User: The target is an archaeal thioredoxin-dependent peroxiredoxin.

Target sequence: MQATTSIQTGTRAPEFTSLLTTGDVVKLEDYKGKKVVLYFYPKDDTPGCTIEACGLRDQYAKIRELGAEVLGVSVDNVVSHQHFTQKFNLPFQLVADSDKSITRAYGVLNEKSNMARRVTFIIDEKGIVEKVFDPVKADAHTQQVIDALSQ

Starting minibinder: ESLKEKAERLLEKVERLAKEYAKSKKRKSRESKRLLEQALDAALEIIKIIREYEKQDPKYRRKHEDFFRYLYRVARKLIRYFRRELRRRR

Backbone model:
Amino acid sequence: MQATTSIQTGTRAPEFTSLLTTGDVVKLEDYKGKKVVLYFYPKDDTPGCTIEACGLRDQYAKIRELGAEVLGVSVDNVVSHQHFTQKFNLPFQLVADSDKSITRAYGVLNEKSNMARRVTFIIDEKGIVEKVFDPVKADAHTQQVIDALSQ
Amino acid sequence: ESLKEKAERLLEKVERLAKEYAKSKKRKSRESKRLLEQALDAALEIIKIIREYEKQDPKYRRKHEDFFRYLYRVARKLIRYFRRELRRRR
Repeated sequence: MQATTSIQTGTRAPEFTSLLTTGDVVKLEDYKGKKVVLYFYPKDDTPGCTIEACGLRDQYAKIRELGAEVLGVSVDNVVSHQHFTQKFNLPFQLVADSDKSITRAYGVLNEKSNMARRVTFIIDEKGIVEKVFDPVKADAHTQQVIDALSQ
Repeated sequence: ESLKEKAERLLEKVERLAKEYAKSKKRKSRESKRLLEQALDAALEIIKIIREYEKQDPKYRRKHEDFFRYLYRVARKLIRYFRRELRRRR
């Protein structure tokens, strides 16, 4: 079992810059003013990761109504993200972390697989981590997110 | 190394360089210009690989059509972005 992330609630979420599914370059700070559901997952288009992404997709309108945006992070490149998004009609953006720098900064890199562990951070409107779900089970993830955002 | 593998390696290089550029707050620095030029060069090399892909036999082309279609869209968008950023420097 991989050690849990060292990122604690009440701390500033590590800043990052990367490419979204759209090919746009964004920074985490661009989302100030909204909560961000920043969820890490191992790999596009695999059974567990698909369950997780589709669950969030199916509740995306509710998540947005609760004042949050969703960003998924994996070590896949932007082309893989575009394929995964198109295949499952995902309405939110995925972040390409092919150099693993974001995954490493959030302390969620699985050292054996060199992929992200399944961990979710809820980041508040000011960029502060308010919840950490580590580890996450794919089939429970969406309800955990909704419950946290409803509090 | 297949054309797809070479393209993936270049895409990941472009992703890294774009990240490094965007982290810089000094848009007009020599380092920022170098990052943009390197990123643009790598993205243009991806276009050359797509041209090589278009010359492959039909079986290979059908197998990887989705990948190269998405790659082209991303590469074009990134090339436009890097050229725009270079122009803003004068």

All structures and binding effects here, however plausible, are computed rather than measured.

Is the binder's K77->L variant expected to keep, gain or lose binding?

Reply: It is likely to lose binding. K77, on binder helix 3, forms a salt bridge with target D24 and a hydrogen bond to the T22 backbone. Leucine can make neither, which probably explains the loss. The starting sequence remains the working design.

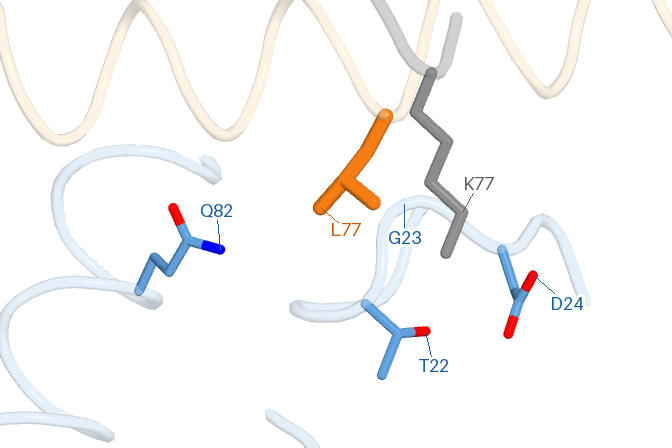
K77->L beside target T22, G23, D24 and Q82, with the old side chain gray, the new one orange and target residues blue. Each close-up shows one of several predicted models, with close polar atoms joined by dashes; the discussion ignores those that don't recur across predictions.

User: Determine whether predicted binding rises after E8->T + E15->Q.

Reply: No, it falls. Both sit on helix 1, where position 8 only grazes target N77 either way. E15 hydrogen-bonds to target S98 and the V78 backbone, whereas glutamine turns to S18 and the A96 backbone. Binder K19 also loses its salt bridge with target D97. The rearrangement may be responsible, though neither swap is isolated.

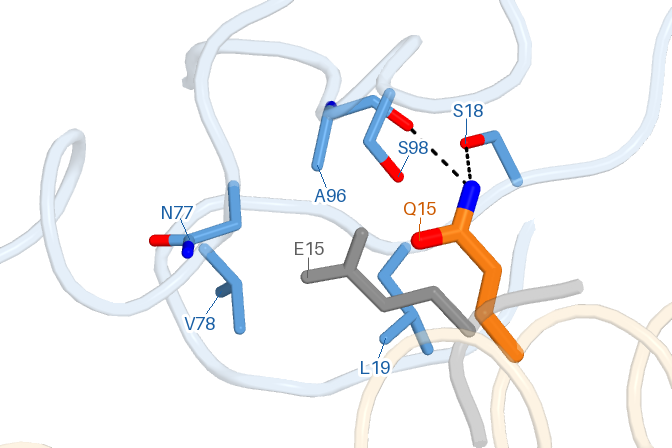
E15->Q among target S18, L19, N77, V78, A96 and S98.

User: Does L11->K + L78->R outperform the working design in predicted binding?

Reply: No, it underperforms badly, and no reliable bound structure emerges. Binder L11 lies against target N77, V78 and V79, and binder L78 against target L19. Putting charges on these largely greasy surfaces is probably costly, but either swap could be responsible.

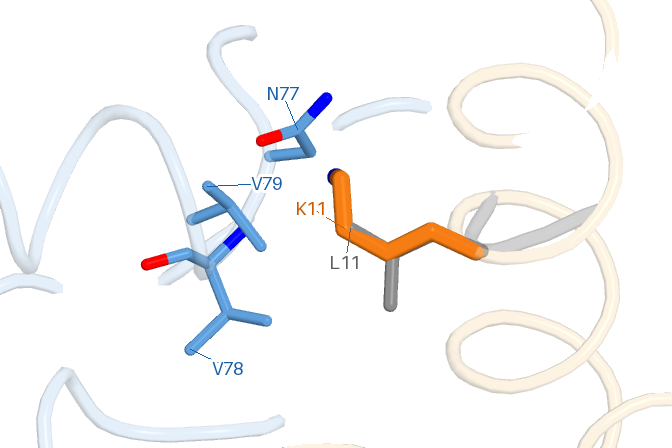
L11->K overlaid on the earlier pose, near target N77, V78 and V79.

User: Claim: K23->M and the working design are predicted to bind about equally. True or false?

Reply: False; the variant is predicted to bind far better and becomes the working design. At the end of helix 1, lysine hardly reaches target T17, while methionine rests against it. An uncharged side chain seems to suit that threonine, which has a methyl group to offer.

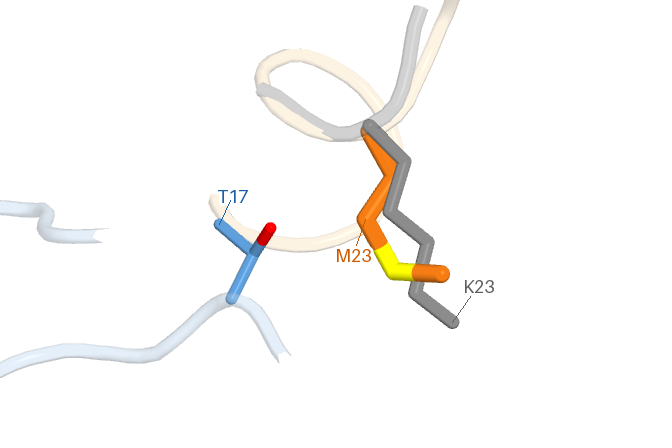
K23->M next to target T17.

User: Should E8->S + D66->N keep, gain or lose binding?

Reply: It is likely to keep it. Serine brushes target N77 as glutamate does, and asparagine gives up only a faint touch on target H83. Both positions appear peripheral, and the working design stays.

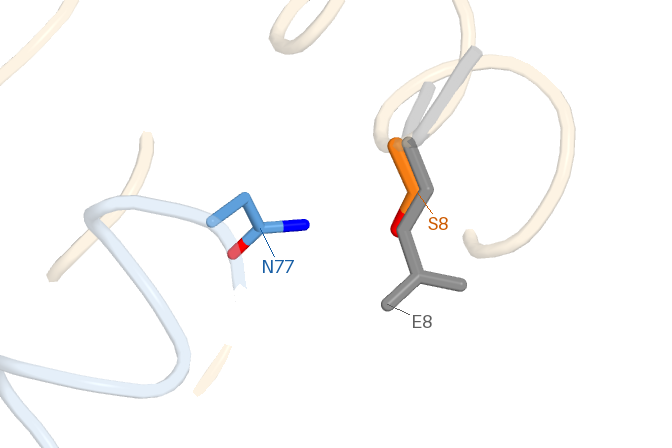
E8->S next to target N77.

User: Determine whether computed binding rises after K63->E.

Reply: No, it stays about flat. Neither residue at this helix 3 position keeps steady contact with the target, which probably explains why reversing the charge matters so little. The swap is not kept.

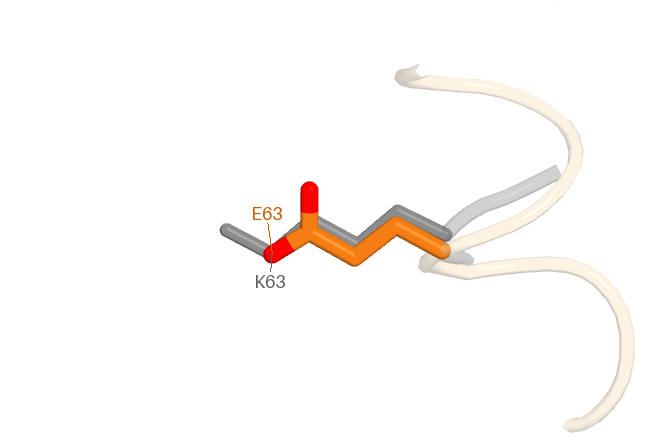
K63->E, with no target residue close enough to draw.

User: Is E8->L + E15->K expected to outperform the working design?

Reply: No, it is predicted to bind far worse, in a different pose. L8 now meets target T17, S18 and L19. K15 forms a salt bridge with target D24, replacing glutamate's hydrogen bonds to S98 and the V78 backbone. Reversing that charge may dislodge helix 1, although the leucine could contribute too.

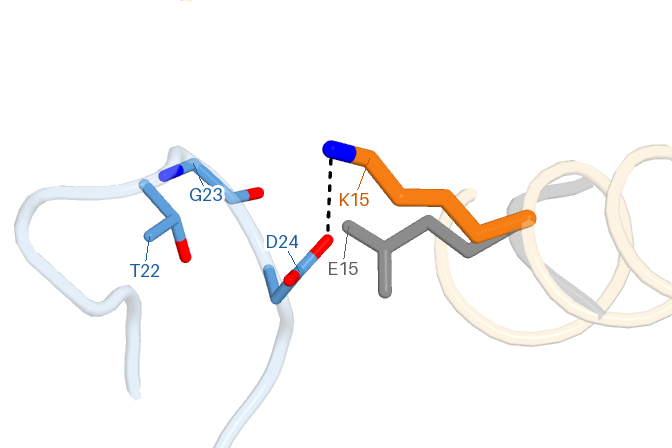
E15->K near target T22, G23 and D24, with the old binder overlaid on the new pose.

User: Claim: L11->Q leaves predicted binding about the same. True or false?

Reply: False; predicted binding is far worse, and the model cannot place the binder with confidence. This swap stands alone, so it shows that L11 matters. The target's V78 and V79 apparently need a nonpolar partner here, consistent with the earlier lysine variant.

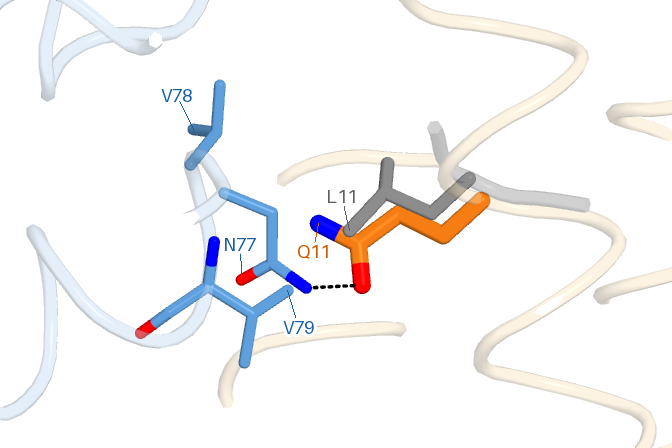
L11->Q beside target N77, V78 and V79.

User: What is expected of E12->D: binding kept, gained or lost?

Reply: A large loss is likely. E12, on helix 1, hydrogen-bonds to target N77 and leans against S98. Aspartate carries the same charge but is a carbon shorter and scarcely reaches either. Those contacts alone may not account for so large a drop.

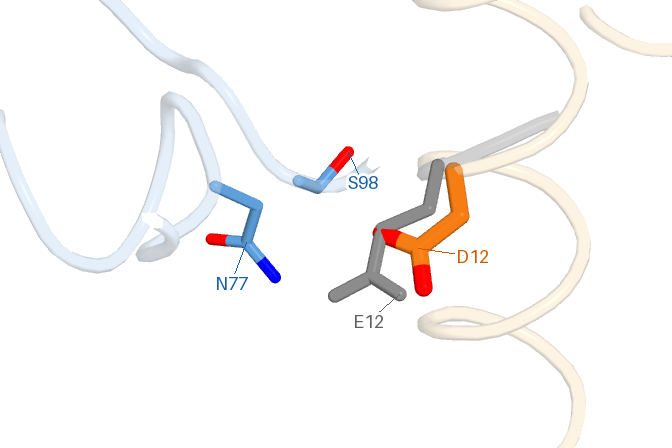
E12->D near target N77 and S98.

User: Determine whether modelled binding rises after D66->E + L71->G.

Reply: No, it falls, even though the longer E66 gains a hydrogen bond to target H83. Binder L71 covers target V79, which glycine leaves mostly bare, and glycine also tends to destabilize helices. That probably outweighs the new bond, but the swaps are not separated.

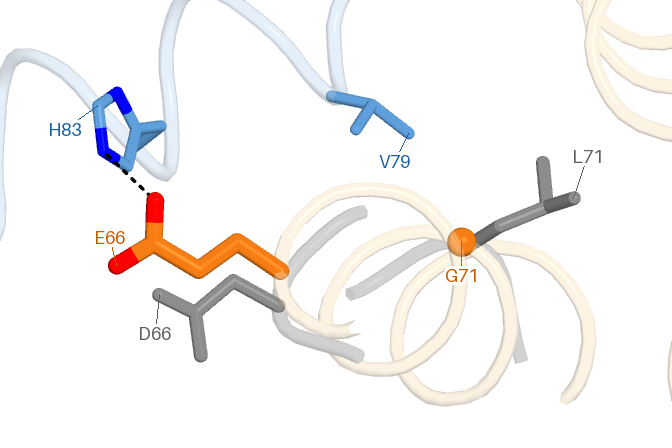
D66->E + L71->G beside target V79 and H83.

User: Does E12->N outperform the working design in the predictions?

Reply: No, they perform alike, so the working design stays. Like aspartate, asparagine loses the hydrogen bond to target N77 and only skims S98. That bond therefore looks dispensable. Aspartate's penalty may instead come from holding a negative charge on a short side chain, though the contacts do not settle this.

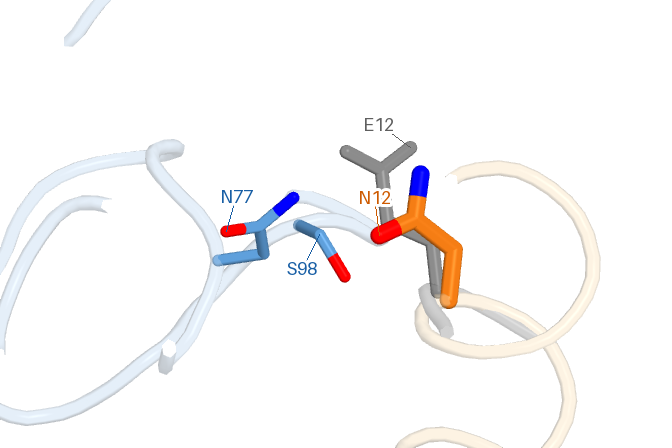
E12->N near target N77 and S98.

User: Claim: Y70->L and the working design have about equal predicted binding. True or false?

Reply: False; the variant is predicted to bind better and becomes the working design. On helix 3, tyrosine lies along target V79, Q82 and H83 and hydrogen-bonds to Q86. Leucine gives up Q86 but retains the rest. A compact, helix-friendly nonpolar side chain may simply fit this target helix more comfortably.

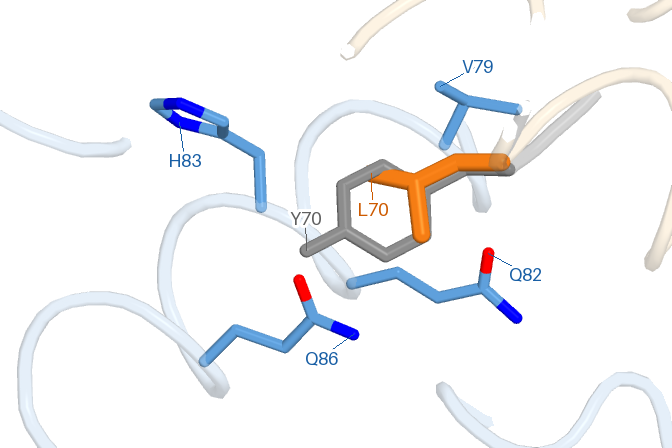
Y70->L against target V79, Q82, H83 and Q86.

User: Is M23->A + V74->L likely to keep, gain or lose binding?

Reply: It is likely to gain binding, and both swaps enter the working design. Alanine still touches target T17, so methionine's length seems unnecessary. Leucine, like valine, meets target V78, but it is larger and better suited to a helix. Binder E8 also gains a hydrogen bond to target N77, and binder A22 contacts target V25. Neither swap can take the credit alone.

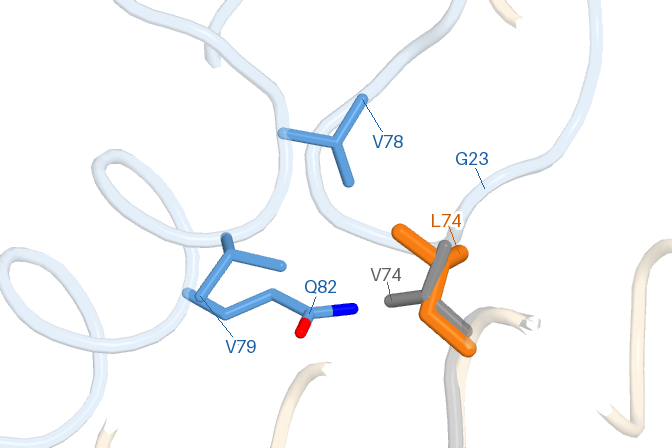
V74->L among target G23, V78, V79 and Q82.

User: Determine whether predicted binding rises after E15->Y + L70->W.

Reply: No, it falls. Tyrosine trades glutamate's hydrogen bonds to target S98 and V78 for others to the backbone of L20, T21 and G23. Tryptophan hydrogen-bonds to target Q82 but leaves H83. Binder L11 also slips off target N77 and V79. The bulky rings may disturb the fit, though their effects cannot be told apart.

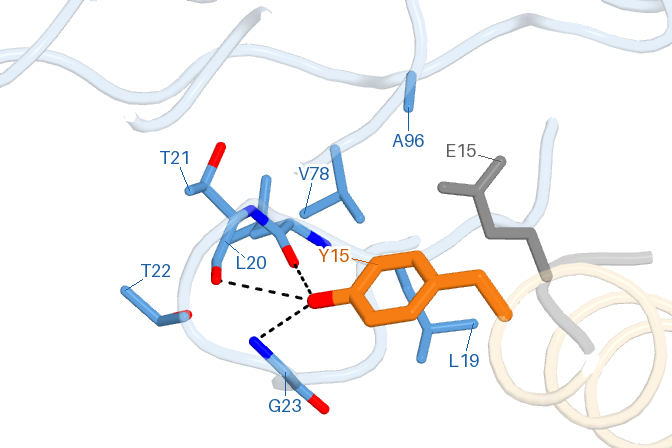
E15->Y among target L19, L20, T21, T22, G23, V78 and A96.

User: Is E15->D + A23->M predicted to outperform the working design?

Reply: No, it underperforms by a wide margin, with no dependable bound structure. Methionine has already sat well against target T17, so suspicion falls on aspartate. It may be too short to reproduce E15's hydrogen bonds to target S98 and the V78 backbone, though it is not tried alone.

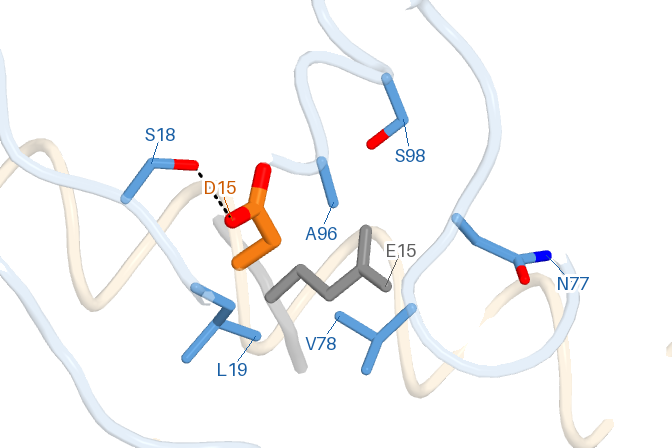
E15->D near target S18, L19, N77, V78, A96 and S98.

User: Which design is best overall?

Reply: The one that differs from the start by K23->A + Y70->L + V74->L. It is predicted to bind far better than the starting design, with a confidently modelled interface.

Final sequence: ESLKEKAERLLEKVERLAKEYAASKKRKSRESKRLLEQALDAALEIIKIIREYEKQDPKYRRKHEDFFRLLYRLARKLIRYFRRELRRRR

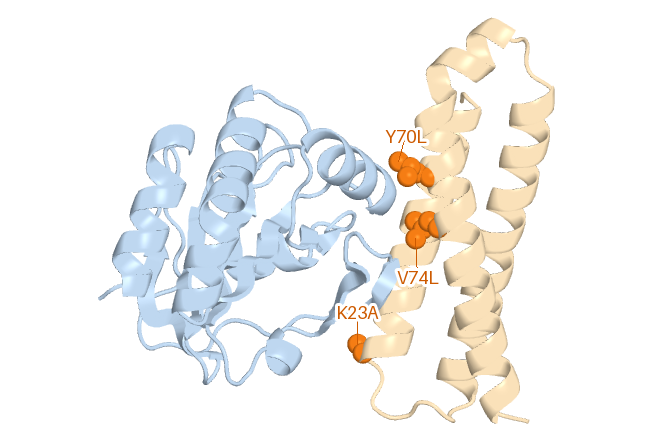
The final complex, with the target pale blue, the binder pale orange and side chains that differ from the start as orange spheres.

User: What does this target want from a binder?

Reply: The predictions favor nonpolar cover over the target's V78 and V79, supplied by binder L11, F67, L70, L71 and L74. Leucine at 11 is especially important, and leucine beats tyrosine at 70. Binder position 23, facing target T17, does well with uncharged methionine or alanine.

Around that core, they favor particular polar partners. Binder K77 pairs with target D24 and the T22 backbone. Binder E15 reaches target S98 and the V78 backbone, and every variant replacing it fares worse, although each carries another swap. Binder K19 pairs with target D99 and S101 but is never varied. Position 12 accepts glutamate or asparagine, while 8, 63 and 66 look more forgiving.

The predictions argue against polar residues at 11, aspartate at 12, leucine at 77 and, less certainly, glycine at 71 or arginine at 78. New hydrogen bonds are a poor guide by themselves, since several variants gain them and still lose predicted binding.